Biochemist: The target is a bacterial short-chain dehydrogenase, possibly just one domain of it: MYEDFGEILINGGNRGLGLGFVKQLLSQAPQKIFATYRSAETAKELLELATNNPRVLIPILADSTCEEDVSNVAKMVSQETNKLDLVINCVGYLHNAEHGPEKSLRQINANQLLESAKMNALPTLLLAKYFQKLLKHDQPSVFSAISA

The starting antibody Fv, with VH and VL each numbered sequentially, is: VH: QVQLVQSGAEVKKPGASVKVSCKASGYTSRFPLLSWVRQAPGQGIEWMGWINPNVDHKNYAQKVQGRVTMTTDRSTSTAYMDLRSLRSDDTAVYYCAREIQREGPSKNKKVPELVWGQGTTVTVSS VL: DVVMTQSPLSLPVTLGQPASISCRSSQSLLRGNRNNFFNWFQQRPGQSPRRLIYKVSNRASGVPDRFSGSGSGTDFTLKISRVEAEDVGFYYCMQGYGSSDTFGGGTKVEIK

In silico complex, binder last:
């Protein structure tokens, strides 16, 4: 395992694959894990992990489709570290609860497609924009997006 | 460049409360994880708790749980430790500490350093 | 809770000679294959503590290279290769694993 690994950002760390990454990475003794979440109500397990790992796991409330929120996360991270070794985007949008799964072409409308593109693409683009400086350093670094 | 300046010595009676302040001077935009410890006369260092104001997280040592409150004021860059129901065995020097990033000579461009306040003597006597 | 036990409690030394302080934790501090949460602190007479060593063996900023740390798991050692007069004071190990911190009981280093 990568022994001097490091400084990590997980966008969407409160559930699903993102929370799974947080748990797995905590077991590898990283220096810092920054993990974003959208709401305390959906992040109880992440916040409990942070209480038990206060020097390593730093939860950050942010909407990664909001450019100002992503910019602010980058500023907060920069106060804690001069680099990131790993950025993973786990935020995606496959299903709108108001409209259900898109099962047929007849049910598709432009607003649902635009919202899907926003939720699936924009966080990755904003993370790339605001975190590229932190990822540029003389050691290996990884930017990854989990898409659906 | 970053310094932590604590409030002055205090003399209290048993049953009173004390509020120790810890002000960051120099450049700082946020208070990262801030720890409080104490050291009774002739004794070792005892951890009291930490606060992370960025996410409103705190944790207190079991021996002081229920008697201590740690808070921060970002507008003044000041942290506070409030200890209630004082007893004579709370007589100690109280320290705050925080981690900063300092330029290092090694392959890592920054090295963590733990900056301590100068200490606040609290004497509890009747 | 993790208990940190230091030895010796008092260490009289001769200037220019080496010194060694041990710290044992009641449970392993390994996470993965690293001990990221083990530290040594120095407290000179009348001063606040300062961190000497972090992550077992890394010297903090401004710490002379006569200080070195080693160990893993449950057993850790601080060495001073050549003791100087300014090294008088107390030395504490500390672990920051989990939600609470634990200090060792301290070792008093004094010149003989």
């Amino acid at each position: 395992m990568y022994e001097d690994f490091g400084e990590i950002l997980i966008n969407g760390g409160n559930r699903g694959l993102g929370l799974g990454f947080v748990k797995q990475l905590l077991s590898q003794a990283p220096q810092k894990i920054f993990a974003t979440y959208r709401s305390a109500e959906t992040a109880k397990e992440l916040l409990e992990l942070a209480t038990n790992n206060p020097r390593v796991l730093i939860p950050i409330l942010a909407d990664s489709t909001c450019e100002e929120d992503v910019s602010n996360v980058a500023k907060m991270v920069s106060q804690e570290t001069n680099k990131l070794d790993l950025v993973i985007n786990c935020v995606g949008y496959l299903h709108n609860a108001e409209h259900g799964p898109e099962k047929s072409l007849r049910q598709i409308n432009a607003n649902q497609l635009l919202e899907s593109a926003k939720m699936n693409a924009l966080p990755t683009l904003l993370l790339a924009k605001y975190f590229q400086k932190l990822l540029k350093h003389d050691q290996p670094s990884v930017f990854s997006a989990i898409s659906a | 460049q970053v310094q932590l300046v604590q409030s002055g010595a205090e003399v209290k009676k048993p049953g009173a409360s004390v509020k120790v302040s810890c002000k960051a001077s120099g450049y700082t935009s946020r208070f990262p994880l801030l720890s409080w410890v104490r050291q009774a006369p002739g004794q070792g260092i005892e951890w009291m708790g930490w606060i992370n104001p960025n996410v409103d997280h705190k944790n207190y040592a079991q021996k002081v749980q229920g008697r201590v409150t740690m808070t921060t004021d970002r507008s003044t860059s000041t942290a506070y430790m409030d200890l209630r129901s004082l007893r004579s065995d709370d007589t100690a020097v109280y320290y705050c500490a925080r981690e900063i990033q300092r330029e290092g000579p090694s392959k890592n461009k920054k090295v963590p350093e733990l900056v301590w306040g100068q200490g606040t003597t609290v004497t509890v006597s009747s | 809770d993790v208990v940190m036990t230091q030895s010796p409690l008092s260490l009289p030394v001769t200037l220019g000679q080496p010194a060694s302080i041990s710290c044992r934790s009641s449970q392993s501090l390994l996470r993965g294959n690293r001990n990221n949460f083990f530290n040594w602190f120095q407290q000179r007479p009348g001063q606040s503590p300062r961190r000497l060593i972090y992550k077992v063996s890394n010297r903090a900023s401004g710490v002379p290279d006569r200080f070195s740390g080693s160990g893993s798991g449950t057993d850790f050692t601080l060495k001073i290769s050549r003791v100087e007069a300014e090294d008088v004071g107390f030395y504490y190990c500390m672990q920051g694993y989990g939600s609470s911190d634990t200090f060792g009981g301290g070792t008093k280093v004094e010149i003989k």

Structural biologist: Every structure and binding outcome here is computed, and none is measured.

Biochemist: The first candidate is VH K107R, in CDR-H3. What happens?

Structural biologist: Predicted binding is essentially unchanged. Neither lysine nor arginine holds a steady contact with the target here. VH H57 picks up contacts with target L47 and T51, but to no evident benefit, so the starting design remains the reference.

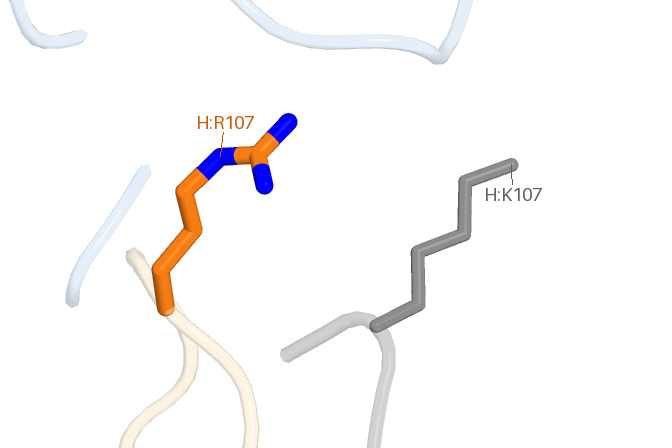
VH K107R, with the old binder overlaid on the new pose, the old side chain gray and the new orange; target residues, blue in close-ups, are too distant to appear. Each close-up shows one of several predicted models, with close polar atoms joined by dashes; a bond that most other predictions lack is treated as absent in the text.

Biochemist: What about VL S99G, in CDR-L3?

Structural biologist: It is predicted to bind more tightly and becomes the reference. Serine lies against target N52 and shares a backbone-to-backbone hydrogen bond with it, whereas glycine only grazes T51, N52 and P54 in this model. Meanwhile VH H57 hydrogen-bonds to target T51 and the L47 backbone, and VH K110 meets target E80. Removing the side chain may let the antibody settle better against this helix.

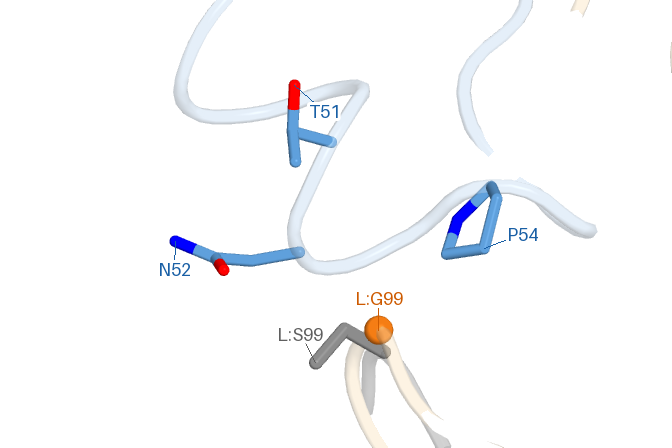
VL S99G beside target T51, N52 and P54.

Biochemist: And VH N52R, in CDR-H2?

Structural biologist: That is predicted to strengthen binding, so it carries forward. Asparagine has no lasting contact, while arginine donates a hydrogen bond to the backbone of target P54. Its longer reach probably explains the gain, which comes even though VL R31 loses a hydrogen bond to target N53.

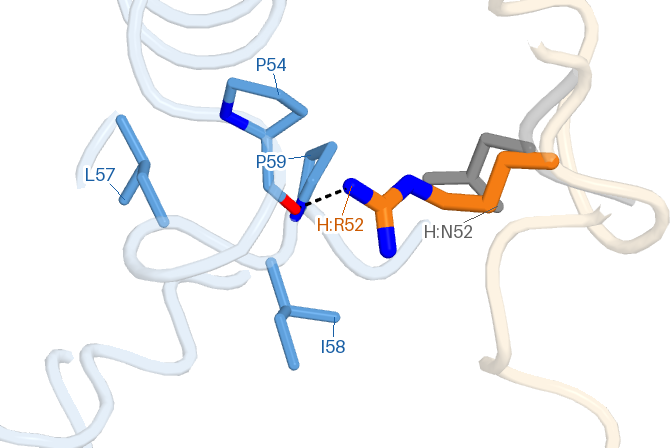
VH N52R with target P54, L57, I58 and P59.

Biochemist: How does VH K107R fare on this reference?

Structural biologist: This time it is predicted to bind more weakly, and lysine stays. The K107 backbone now hydrogen-bonds to target N82, and with arginine that bond disappears. VH F31, Q101 and K110 also lose their contacts with target F34, E80 and Q79, respectively. Gains elsewhere, including a salt bridge from VH E99 to target R55, apparently cannot compensate. A substitution that is harmless in one background can be costly in another.

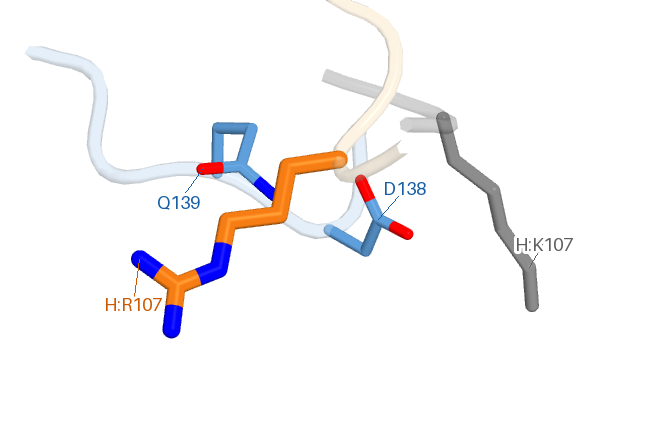
VH K107R near target D138 and Q139, with the old binder overlaid on the new pose.

Biochemist: What does VH Q101N do in CDR-H3?

Structural biologist: It is predicted to weaken binding and is dropped. Glutamine rests against target E80, and the shorter asparagine hydrogen-bonds to it instead. However, VH F31 parts from target F34, and VH K110 from Q79. Making that bond with a shorter side chain may pull the neighboring loops out of register.

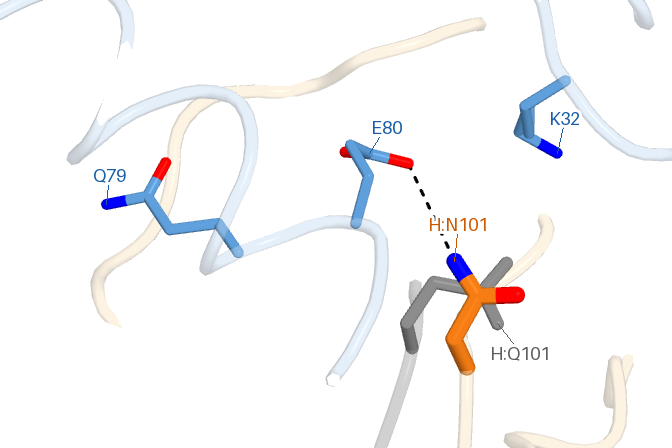
VH Q101N with target K32, Q79 and E80.

Biochemist: What if the CDR-L3 glycine becomes leucine, VL G99L?

Structural biologist: The candidate is predicted to bind much more weakly, so glycine stays. In the current reference, glycine has the backbone-to-backbone hydrogen bond with target N52, and leucine trades it for side-chain packing. VH H57 loses its hold on target L47 and A50, and VH K110 on Q79. With glycine ahead of both serine and leucine, I infer that bulk here obstructs a close approach.

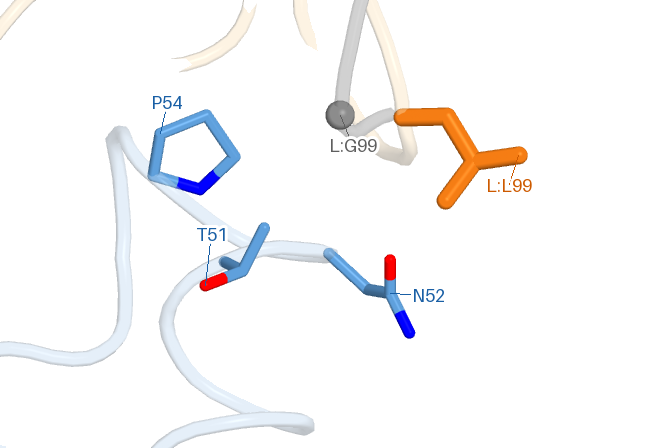
VL G99L beside target T51, N52 and P54.

Biochemist: How about VH V55I, in CDR-H2?

Structural biologist: This one is predicted to bind more tightly and is the new reference. Valine only brushes target Y37 and P59, while isoleucine, one carbon larger, sits firmly against P59. VH R52 also gains a hydrogen bond to the target L57 backbone. The extra nonpolar bulk plausibly fills a gap over these strands.

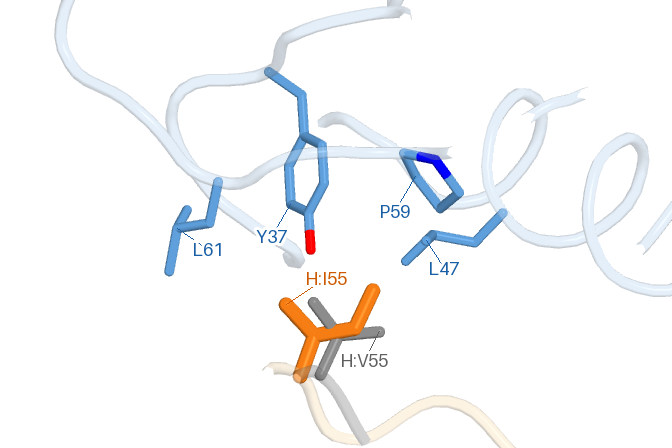
VH V55I with target Y37, L47, P59 and L61.

Biochemist: Does VH T28I, in CDR-H1, change anything?

Structural biologist: Predicted binding stays about level, and the reference stands. Neither residue engages the target steadily. Elsewhere, VH R52 gains a hydrogen bond to the target A50 backbone, VH H57 loses one to the T51 backbone, and VH R30 meets the like-charged target K75. These shifts may roughly cancel.

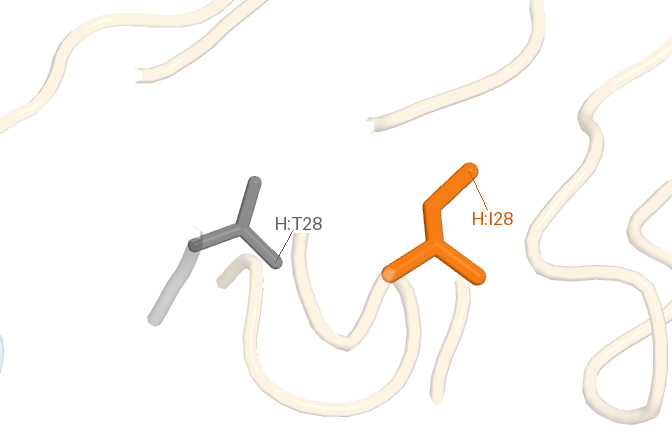
VH T28I, with the old binder overlaid on the new pose and no target residue near enough to draw.

Biochemist: And VL F37H, in CDR-L1?

Structural biologist: It is predicted to bind about as tightly, so phenylalanine is retained. Phenylalanine lies against target R55 and V56, while histidine keeps only R55. The smaller, more polar ring seems an adequate replacement.

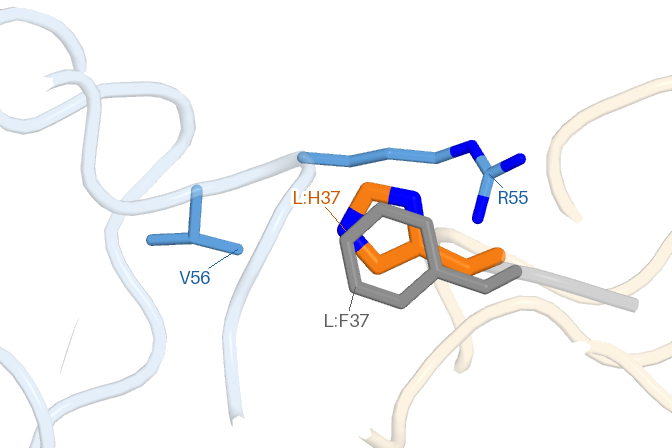
VL F37H with target R55 and V56.

Biochemist: What comes of VH K107Q?

Structural biologist: No real change in binding is predicted, and it is not adopted. Glutamine preserves the backbone hydrogen bond to target N82, although VH H57 loses its bond to the T51 backbone. Set beside arginine, this suggests that the loop's placement matters more than a positive charge.

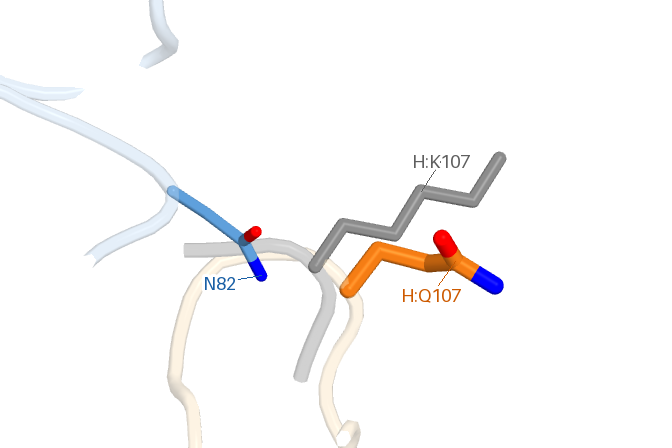
VH K107Q with target N82.

Biochemist: What about VH E103Y together with VL R34N/G98S?

Structural biologist: The combination is predicted to weaken binding and is set aside. In CDR-H3, tyrosine replaces glutamate's hydrogen bond to target N82 with packing. VL position 34 skims the target before and after, first at D4, then at E3 and A29, and VL position 98 stays marginal near N52 and P54. The VH E99 salt bridge to target R55 appears, but VH R52 loses target L57 and P59, and VH H57 its bond to L47. Those losses may be responsible, though no single substitution can be blamed.

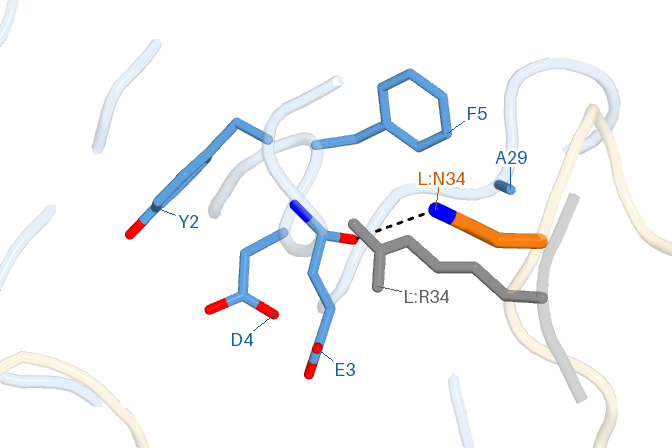
VL R34N with target Y2, E3, D4, F5 and A29.

Biochemist: And VH V111Y, in CDR-H3?

Structural biologist: It is predicted to bind more weakly, so valine remains. Neither side chain makes steady target contact, leaving no direct explanation. VH R52, E103 and K110 lose contacts with target P59, N82 and E80, respectively, while VH N108 and VL G99 gain backbone hydrogen bonds. Perhaps the large ring reshapes the loop.

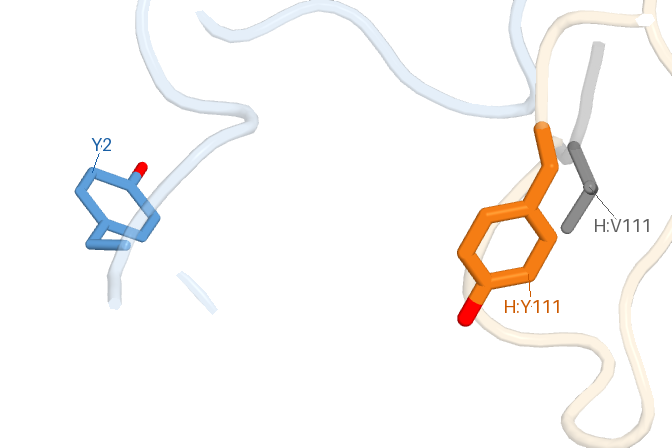
VH V111Y near target Y2.

Biochemist: How do VH E103N/N108R and VL N58Q do together?

Structural biologist: Predicted binding is much the same, and none carries forward. Asparagine at VH 103 keeps the hydrogen bond to target N82. VH N108 touches target K83 and hydrogen-bonds to D138, whereas arginine merely grazes N82 and D138. VL position 58, in CDR-L2, has no steady contact either way. The D138 bond looks dispensable, unless the other substitutions mask its loss.

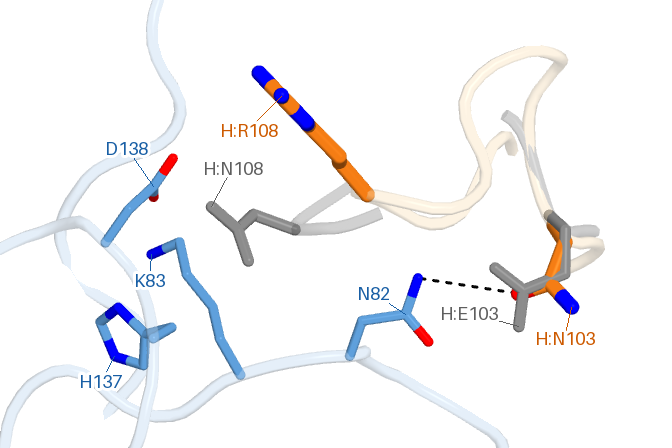
VH E103N/N108R with target N82, K83, H137 and D138.

Biochemist: What about VH F31L/P32G with VL G96S?

Structural biologist: Together they are predicted to strengthen binding, and all carry forward. In CDR-H1, phenylalanine scarcely reaches target E80, but leucine nestles against F34, I58, I60, M76 and E80, a largely hydrophobic patch between strands and a helix. Glycine gives up most of proline's contact with E80, yet its flexibility may help leucine fit. In CDR-L3, serine packs against target R55, replacing glycine's backbone hydrogen bond.

VH I55 also reaches target Y37, VH E99 pairs with R55, and VL R31 meets V56, while contacts from VH N108 to D138, VH K110 to Q79 and VL F37 to R55 disappear. Leucine's burial is an attractive explanation, but the substitutions are never separated.

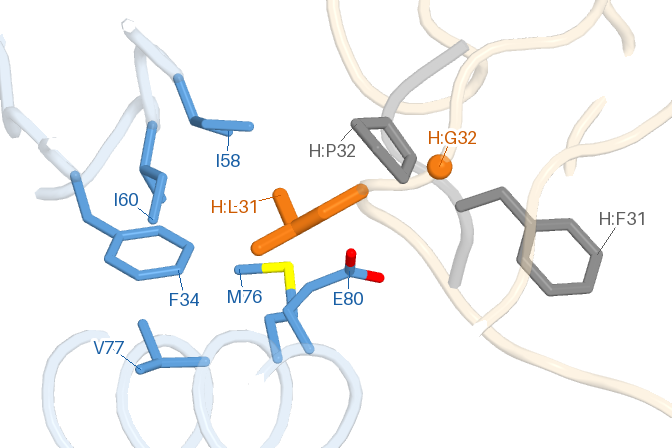
VH F31L/P32G with target F34, I58, I60, M76, V77 and E80.

Biochemist: Which design comes out best overall?

Structural biologist: That candidate, carrying VH F31L/P32G/N52R/V55I and VL G96S/S99G. It is predicted to bind far more tightly than the start, with a confidently modelled interface.

Its sequence is: VH: QVQLVQSGAEVKKPGASVKVSCKASGYTSRLGLLSWVRQAPGQGIEWMGWIRPNIDHKNYAQKVQGRVTMTTDRSTSTAYMDLRSLRSDDTAVYYCAREIQREGPSKNKKVPELVWGQGTTVTVSS VL: DVVMTQSPLSLPVTLGQPASISCRSSQSLLRGNRNNFFNWFQQRPGQSPRRLIYKVSNRASGVPDRFSGSGSGTDFTLKISRVEAEDVGFYYCMQSYGGSDTFGGGTKVEIK

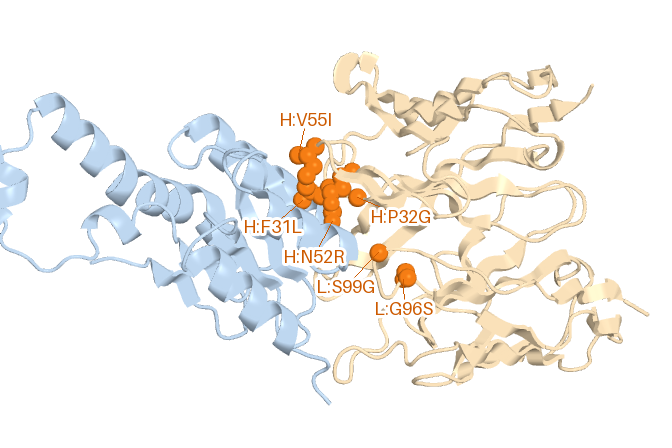
The final complex, with the target pale blue, the binder pale orange and side chains that differ from the start as orange spheres.

Biochemist: So what does this target want from a binder?

Structural biologist: The predictions favor aliphatic side chains on its hydrophobic surfaces: isoleucine at VH 55 against target Y37 and P59, and leucine at VH 31, alongside glycine at 32, against F34, I58, I60 and M76. They favor a long hydrogen-bond donor, arginine, at VH 52 for the target P54 and L57 backbone, and glycine at VL 99 beside target N52.

Around these, the model has VH H57 bonding to target L47 and T51, acidic VH E99 and VL D101 pairing with R55, and VH Q101 and K110 covering E80 to N82. VL R34 pairs with target D4 and joins VL N36 in bonding to Q31.

The predictions argue against bulk at VL 99 above all, and also against tyrosine at VH 111, shortening VH Q101, and arginine at VH 107 once that backbone engages target N82. A new hydrogen bond or salt bridge is not expected to guarantee tighter binding when established contacts are lost.